# Minibinder variants against ECF RNA polymerase sigma-E factor

The target is the ECF RNA polymerase sigma-E factor from Microbulbifer.

Target sequence: MDLRDQLFQQAITEYAEGISRIARSYVRTTAEHEDLLQEIWLGLWRALPSFRGDASLKTFVYRIAHNRCVTEIARRKPQHVGEEELMTLPDSQAGPDERLAEERKSERLLVAVKKLPLGLRQTLTLRLEGLSYTEISEVLGISESNIAVRLNRAKERLNICLSGGE

Starting binder: STAAEELARLLRMLVEVLKELIEKGDEDDFPGGEFGRQPFQYVLNKLYRFLEIDPGNEKLREATEAFERGVEAKDARAIIRAAEAILSL

The two are predicted to dock like this:
Amino acid sequence: MDLRDQLFQQAITEYAEGISRIARSYVRTTAEHEDLLQEIWLGLWRALPSFRGDASLKTFVYRIAHNRCVTEIARRKPQHVGEEELMTLPDSQAGPDERLAEERKSERLLVAVKKLPLGLRQTLTLRLEGLSYTEISEVLGISESNIAVRLNRAKERLNICLSGGE
Amino acid sequence: STAAEELARLLRMLVEVLKELIEKGDEDDFPGGEFGRQPFQYVLNKLYRFLEIDPGNEKLREATEAFERGVEAKDARAIIRAAEAILSL
């Protein structure tokens, strides 16, 4: 088994569930989620021969996932109202299958996360998967102080959106 | 329609990746092992689901079977030809 196959296996074993949760915040349906995951894995497979160890495998994998998610959002370019960037969700307000939200806190969190402005969502979702500020800085290309500001703002918006949880 | 659009997008990405491998001098090597089959098997599963809905689509069936043979043979050029035929439908 060559090094590429070993690294791919390691990435799937260690990070696939976290990447799956992140990707879910960028899609509307289960089918879109599955398609995006295949795009992420194909992108990882394509890029692994150029992995030199300059960053950790973790950061390398999450960067590829992040880039595919950015492409997914750009593909959907919703119409804007006014001059501000107001869309933090897919084109549809209808989140898939929210009928279990009362017993499923994770589904209510997903809906709230989808409402976040993109920069806050990107930062928060990486943090929720356990990336350190340094790792998030490497993935997103922003300073650690900016990360701290984004996470505080994301928490504030989530508290308002979830209303009963605080 | 959304399912067909997403399948077409994934097929185009597969074609781009395989063409890059060919251009970089790895042209006869299909990436081996477990990785080489996951995204292709996913696409095959989706194609056969489309054939279940439209079983009389002989052009899709022929292109899908050519795609499957290309994957089994690790033949990047055959896969590209099959994928482009599917995309033209």

All structures and binding changes here are computed predictions, with no measurement to confirm them.

## Step 1: M13D

Swap in M13D and the binder ends up weaker in the prediction. M13, on binder helix 1, lies against target E39, L42 and R68; with aspartate, the binder cannot be placed reliably. Losing hydrophobic contact while putting an acid beside target E39 is the likely cost. M13 stays.

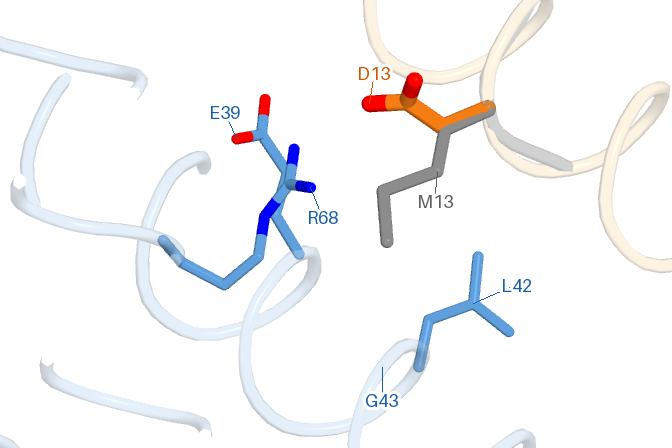
M13D laid onto the earlier design's pose, with the old side chain gray, the new one orange and target E39, L42, G43 and R68 blue. Each close-up shows one of several predicted models, with close polar atoms joined by dashes; the text goes by what most predictions agree on, which may be fewer bonds.

## Step 2: E6R

E6R — predicted call: far better. On binder helix 1, E6 forms a salt bridge with target R75 but sits near the acidic D35, E39 and E72. R6 rests against target E32 and D35 and pairs with D35, apparently turning repulsion into attraction. Binder Q38 also gains a hydrogen bond to target Q38. E6R is carried forward.

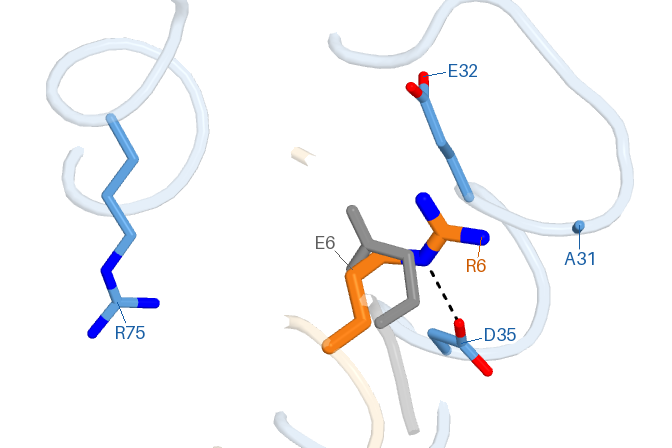
E6R with target A31, E32, D35 and R75.

## Step 3: M13D and F35G

The M13D, F35G mutant is predicted to be strongly affinity-reducing. Binder M13 covers target E39 and L42, and F35, on binder helix 3, meets target F8 and W45. The variant has no dependable bound arrangement. Stripping both hydrophobic side chains probably explains this, though F35G is not isolated. Neither is kept.

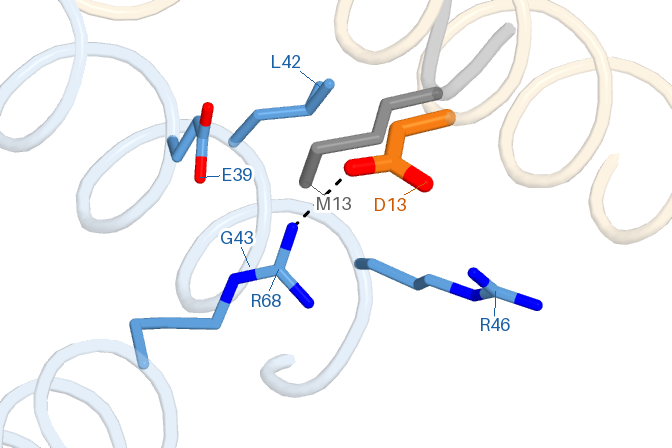
M13D with target E39, L42, G43, R46 and R68.

## Step 4: Y42A

With Y42A swapped in, modelled binding ends up far weaker. Y42, on binder helix 3, leans on target E34 and Q38 and hydrogen-bonds to the side chain and backbone of target D35. Alanine reaches only target Q38. Binder E16 also loses target R46, and the Q38–Q38 hydrogen bond disappears, suggesting that tyrosine anchors more than its own site. Y42 stays.

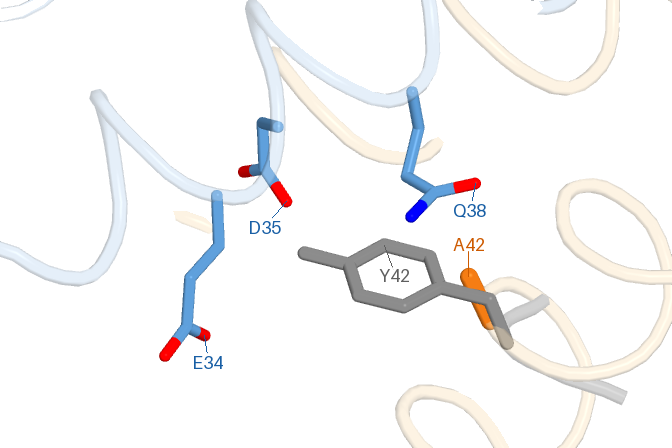
Y42A with target E34, D35 and Q38.

## Step 5: F35W and Y42F

F35W with Y42F — computed call: worse. Binder W35 keeps target F8, trading target W45 for Q9, I12 and W41. Binder F42 lies against target E34, D35 and Q38 but has no hydroxyl to bond with D35. Either replacement could be responsible, and both are dropped.

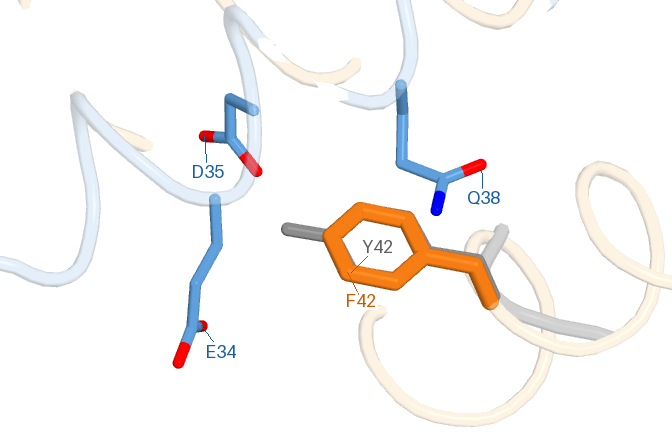
Y42F with target E34, D35 and Q38.

## Step 6: Y42F

The Y42F mutant alone is classed by the computation as affinity-reducing. The ring still meets target E34, D35 and Q38, so the lost hydrogen bonds to D35 are the probable cause. The penalty is smaller than with alanine, suggesting that ring and hydroxyl both contribute. Y42F could account for step 5, leaving F35W unresolved. Y42 stays.

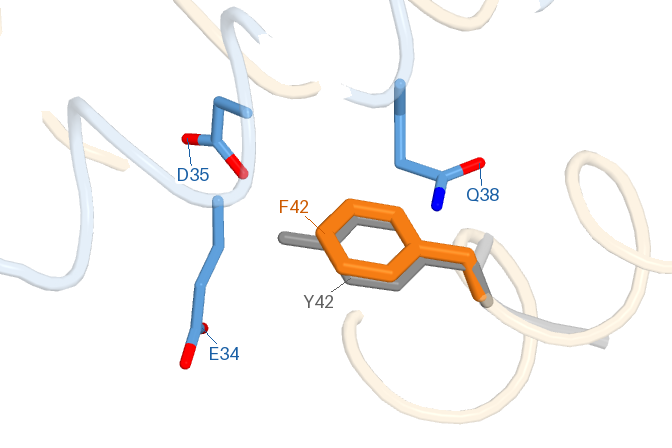
Y42F beside target E34, D35 and Q38.

## Step 7: R9A and F35Y

Swap in R9A and F35Y and the design is expected to bind more weakly. R9, on binder helix 1, forms salt bridges with target E39 and E72, whereas alanine only grazes target E39 and R75. Binder Y35 keeps target F8 but exchanges W45 for Q9 and I12. Binder M13 gains target R68, and the Q38–Q38 bond goes. The lost bridges are a plausible cause, but the replacements are not separated. Neither is kept.

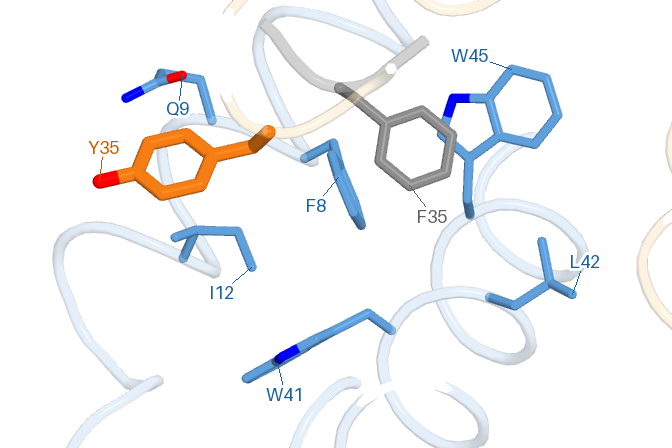
F35Y with target F8, Q9, I12, W41, L42 and W45.

## Step 8: R9E

R9E — predicted call: far worse. Glutamate pairs with target R75, but gives up the bridges to target E39 and E72 and brings a like charge near E39. Binder R6 shifts to those acids, leaving target E32 and D35, and the Q38–Q38 bond is lost. Despite its arginines, this target patch seems to prefer positive charge. R9 stays.

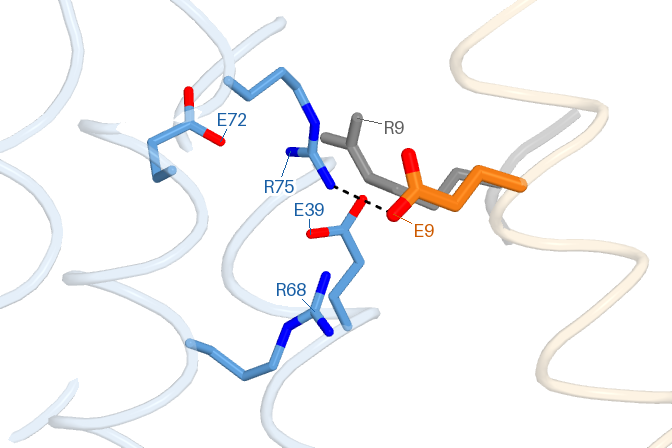
R9E with target E39, R68, E72 and R75.

## Step 9: D29V

The D29V mutant is predicted to be affinity-neutral. D29, on binder helix 2, sits near the like-charged target D2, while valine makes no lasting contact. Any repulsion relieved appears minor, and D29 stays.

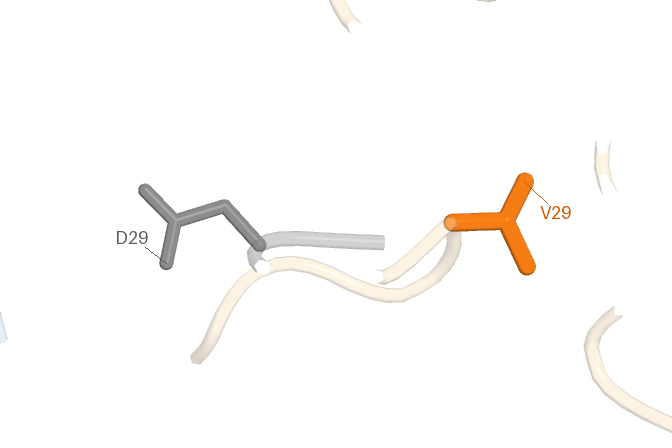
D29V, with the old binder laid onto the new pose and no target residue close enough to draw.

## Step 10: M13D and Y42A

Put in M13D and Y42A and predicted binding ends up far weaker. Binder M13 had covered target E39 and L42, and binder Y42 had bonded to target D35; now no trustworthy pose emerges. This agrees with the loss each causes alone. Both are dropped.

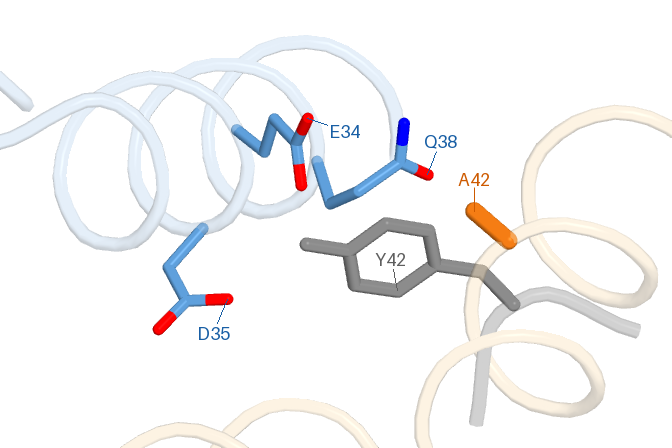
Y42A beside target E34, D35 and Q38.

## Step 11: R6K

R6K — computed call: far worse. Lysine still touches target E32 and D35, but its salt bridge goes to target E72 instead of D35. Binder K46 loses its own bridge to D35, binder E16 leaves target R46, and the Q38–Q38 bond breaks. Charge alone seems insufficient; arginine's broad guanidinium group may hold a geometry that lysine cannot. R6 stays.

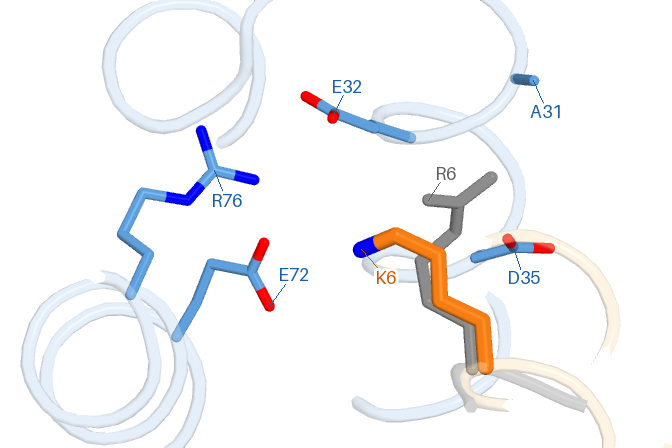
R6K with target A31, E32, D35, E72 and R76.

## Step 12: V17Y and P39I

The V17Y, P39I mutant is modelled as affinity-enhancing. On binder helix 1, Y17 keeps valine's contacts with target W45 and R46, loses L42, and hydrogen-bonds to target R4 and W45. On binder helix 3, I39 settles against target Q38, which proline only brushed. Binder M13 gains target R68, binder D29 pairs with target R4, and binder F35 reaches target W41. This step cannot divide the credit, and both replacements enter the best design so far.

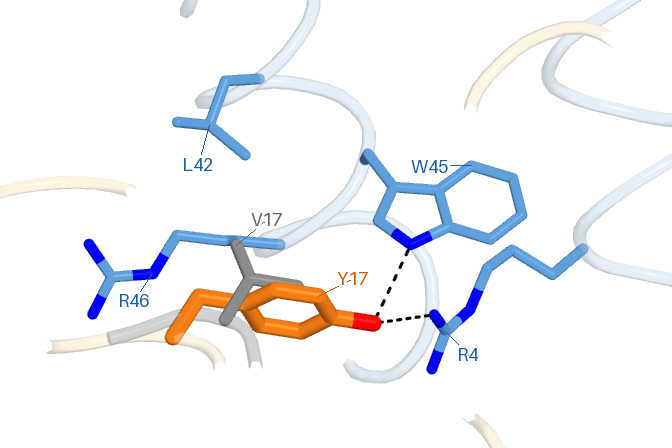
V17Y with target R4, L42, W45 and R46.

## Step 13: R9S and L14F

Swap in R9S and L14F and the result is a far weaker predicted binder. Serine hydrogen-bonds to target E39 and R75, replacing arginine's salt bridges to E39 and E72. Binder R6 picks up target E72 but approaches the like-charged R75. F14, on binder helix 1, contacts target L42 as leucine did. Lost charge fits steps 7 and 8, though the larger ring may also cost something. Neither is kept.

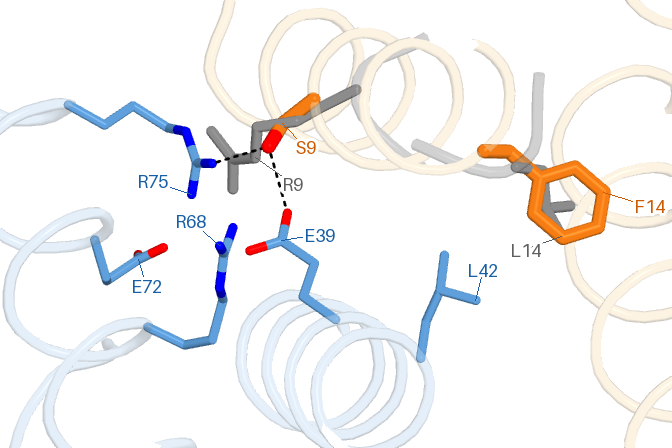
R9S and L14F with target E39, L42, R68, E72 and R75.

## Step 14: D29L and Q38L

D29L with Q38L — predicted call: far worse. In the best design so far, binder D29 forms a salt bridge with target R4, and Q38, on binder helix 3, skims target Q38. Neither leucine holds a target contact. The neutral D29V result came without that bridge, so it cannot show which replacement matters here. Both are dropped.

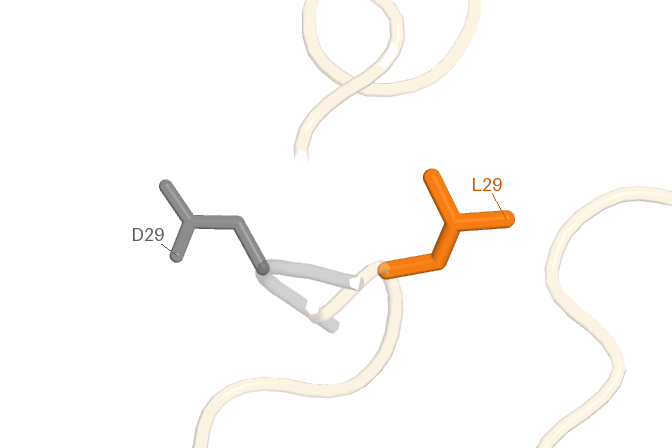
D29L, with the old binder laid onto the new pose and no target residue near enough to draw.

## Step 15: Y17V

The Y17V mutant is classed by the prediction as affinity-enhancing. Valine gives up the hydrogen bonds to target R4 and W45, and binder D29 loses its bridge to R4. In return, V17 regains target L42 and binder L21 meets target W45. Close hydrophobic fit seems to outweigh those polar contacts. Y17V is carried forward. The design now differs from that of step 2 only by P39I, which points to isoleucine as the source of the gain in step 12.

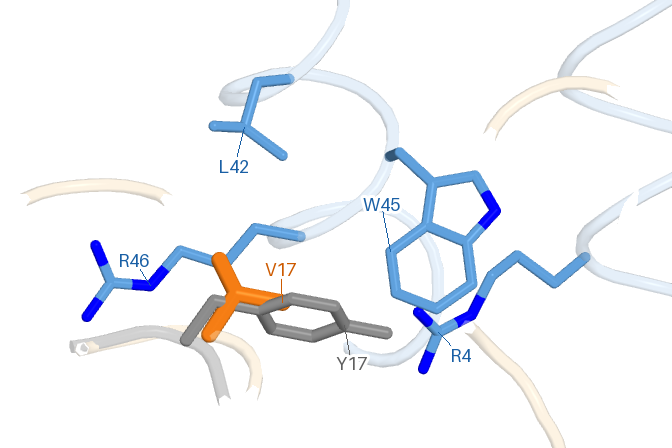
Y17V with target R4, L42, W45 and R46.

## Step 16: G33S

Swap in G33S and the design is expected to bind much like the best design so far. Neither residue at this binder loop position keeps contact with the target. Binder D29 is no longer near target D2, with no evident benefit. G33 stays.

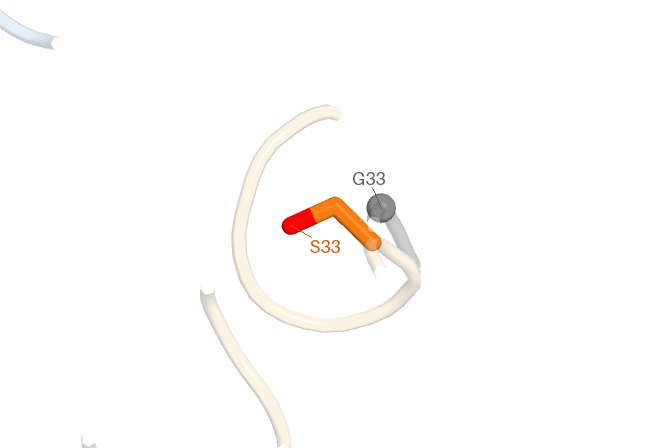
G33S, with no target residue close enough to draw.

## Step 17: F30L

F30L — computed call: about the same. F30, on binder helix 2, rests on target L42 and W45, while leucine hardly reaches W45. Other binder residues cover this patch, which may make the ring dispensable. F30 stays.

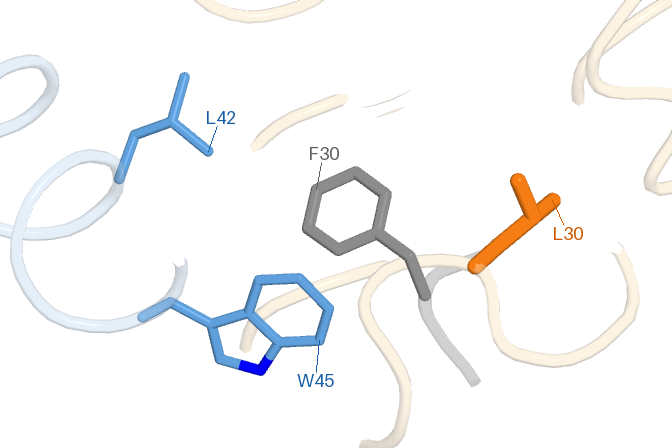
F30L with target L42 and W45.

## Step 18: D29A and F30L

The D29A, F30L mutant is modelled as affinity-neutral. Alanine removes the charge near target D2 and makes no stable contact, and leucine again only grazes target W45. This matches the tolerance in steps 9 and 17. Neither is kept.

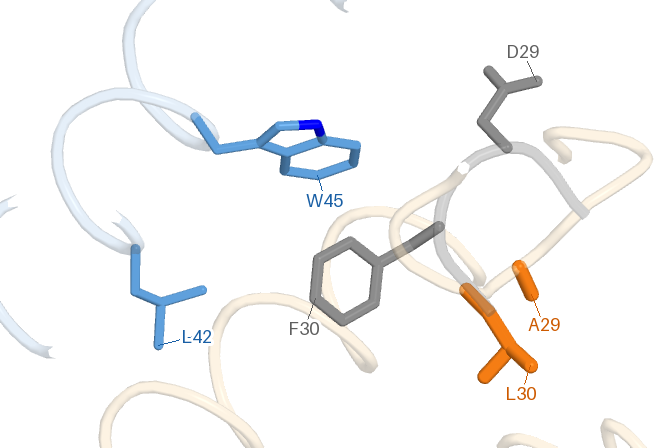
F30L and D29A with target L42 and W45.

## The best design overall

The design from step 15 carries E6R and P39I relative to the start. It is predicted to bind far better than the start, with a confidently modelled interface.

Final sequence: STAAERLARLLRMLVEVLKELIEKGDEDDFPGGEFGRQIFQYVLNKLYRFLEIDPGNEKLREATEAFERGVEAKDARAIIRAAEAILSL

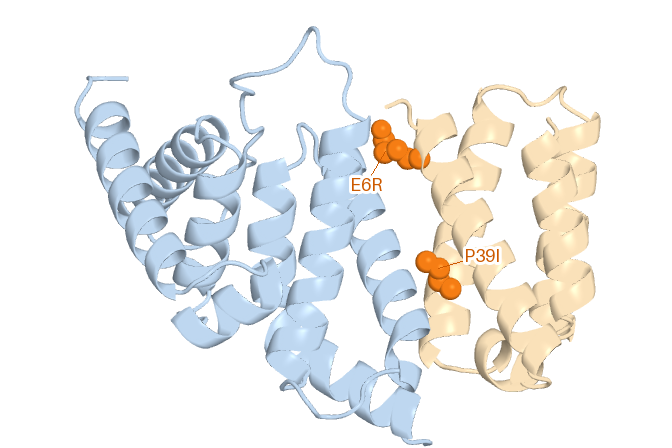
The whole final complex, with the target pale blue, the binder pale orange and the side chains that differ from the start as orange spheres.

## What this target wants from a binder

The predictions favor arginine at binder positions 6 and 9, facing the target's acidic D35, E39 and E72. Glutamate fares much worse at either position, as does lysine at 6. Target D35 also takes a salt bridge from binder K46 and hydrogen bonds from binder Y42, where both ring and hydroxyl appear to matter.

Around target L42 and W45, the models favor hydrophobic cover, supplied by binder M13, L14, V17, L21 and F35. Aspartate at 13 is to be avoided, and compact valine beats tyrosine at 17 despite making fewer polar contacts. Positions 14 and 35 change only alongside others, so their exact needs remain uncertain. At 39, isoleucine is preferred to proline, perhaps because it reaches target Q38 and better suits a helix. Binder E16 and E20 pair with target R46 but are not varied.

Binder positions 29, 30 and 33 tolerate the replacements tried when position 17 is valine, without predicted gain. The D29L and Q38L pair, tried only alongside Y17, is strongly disfavored.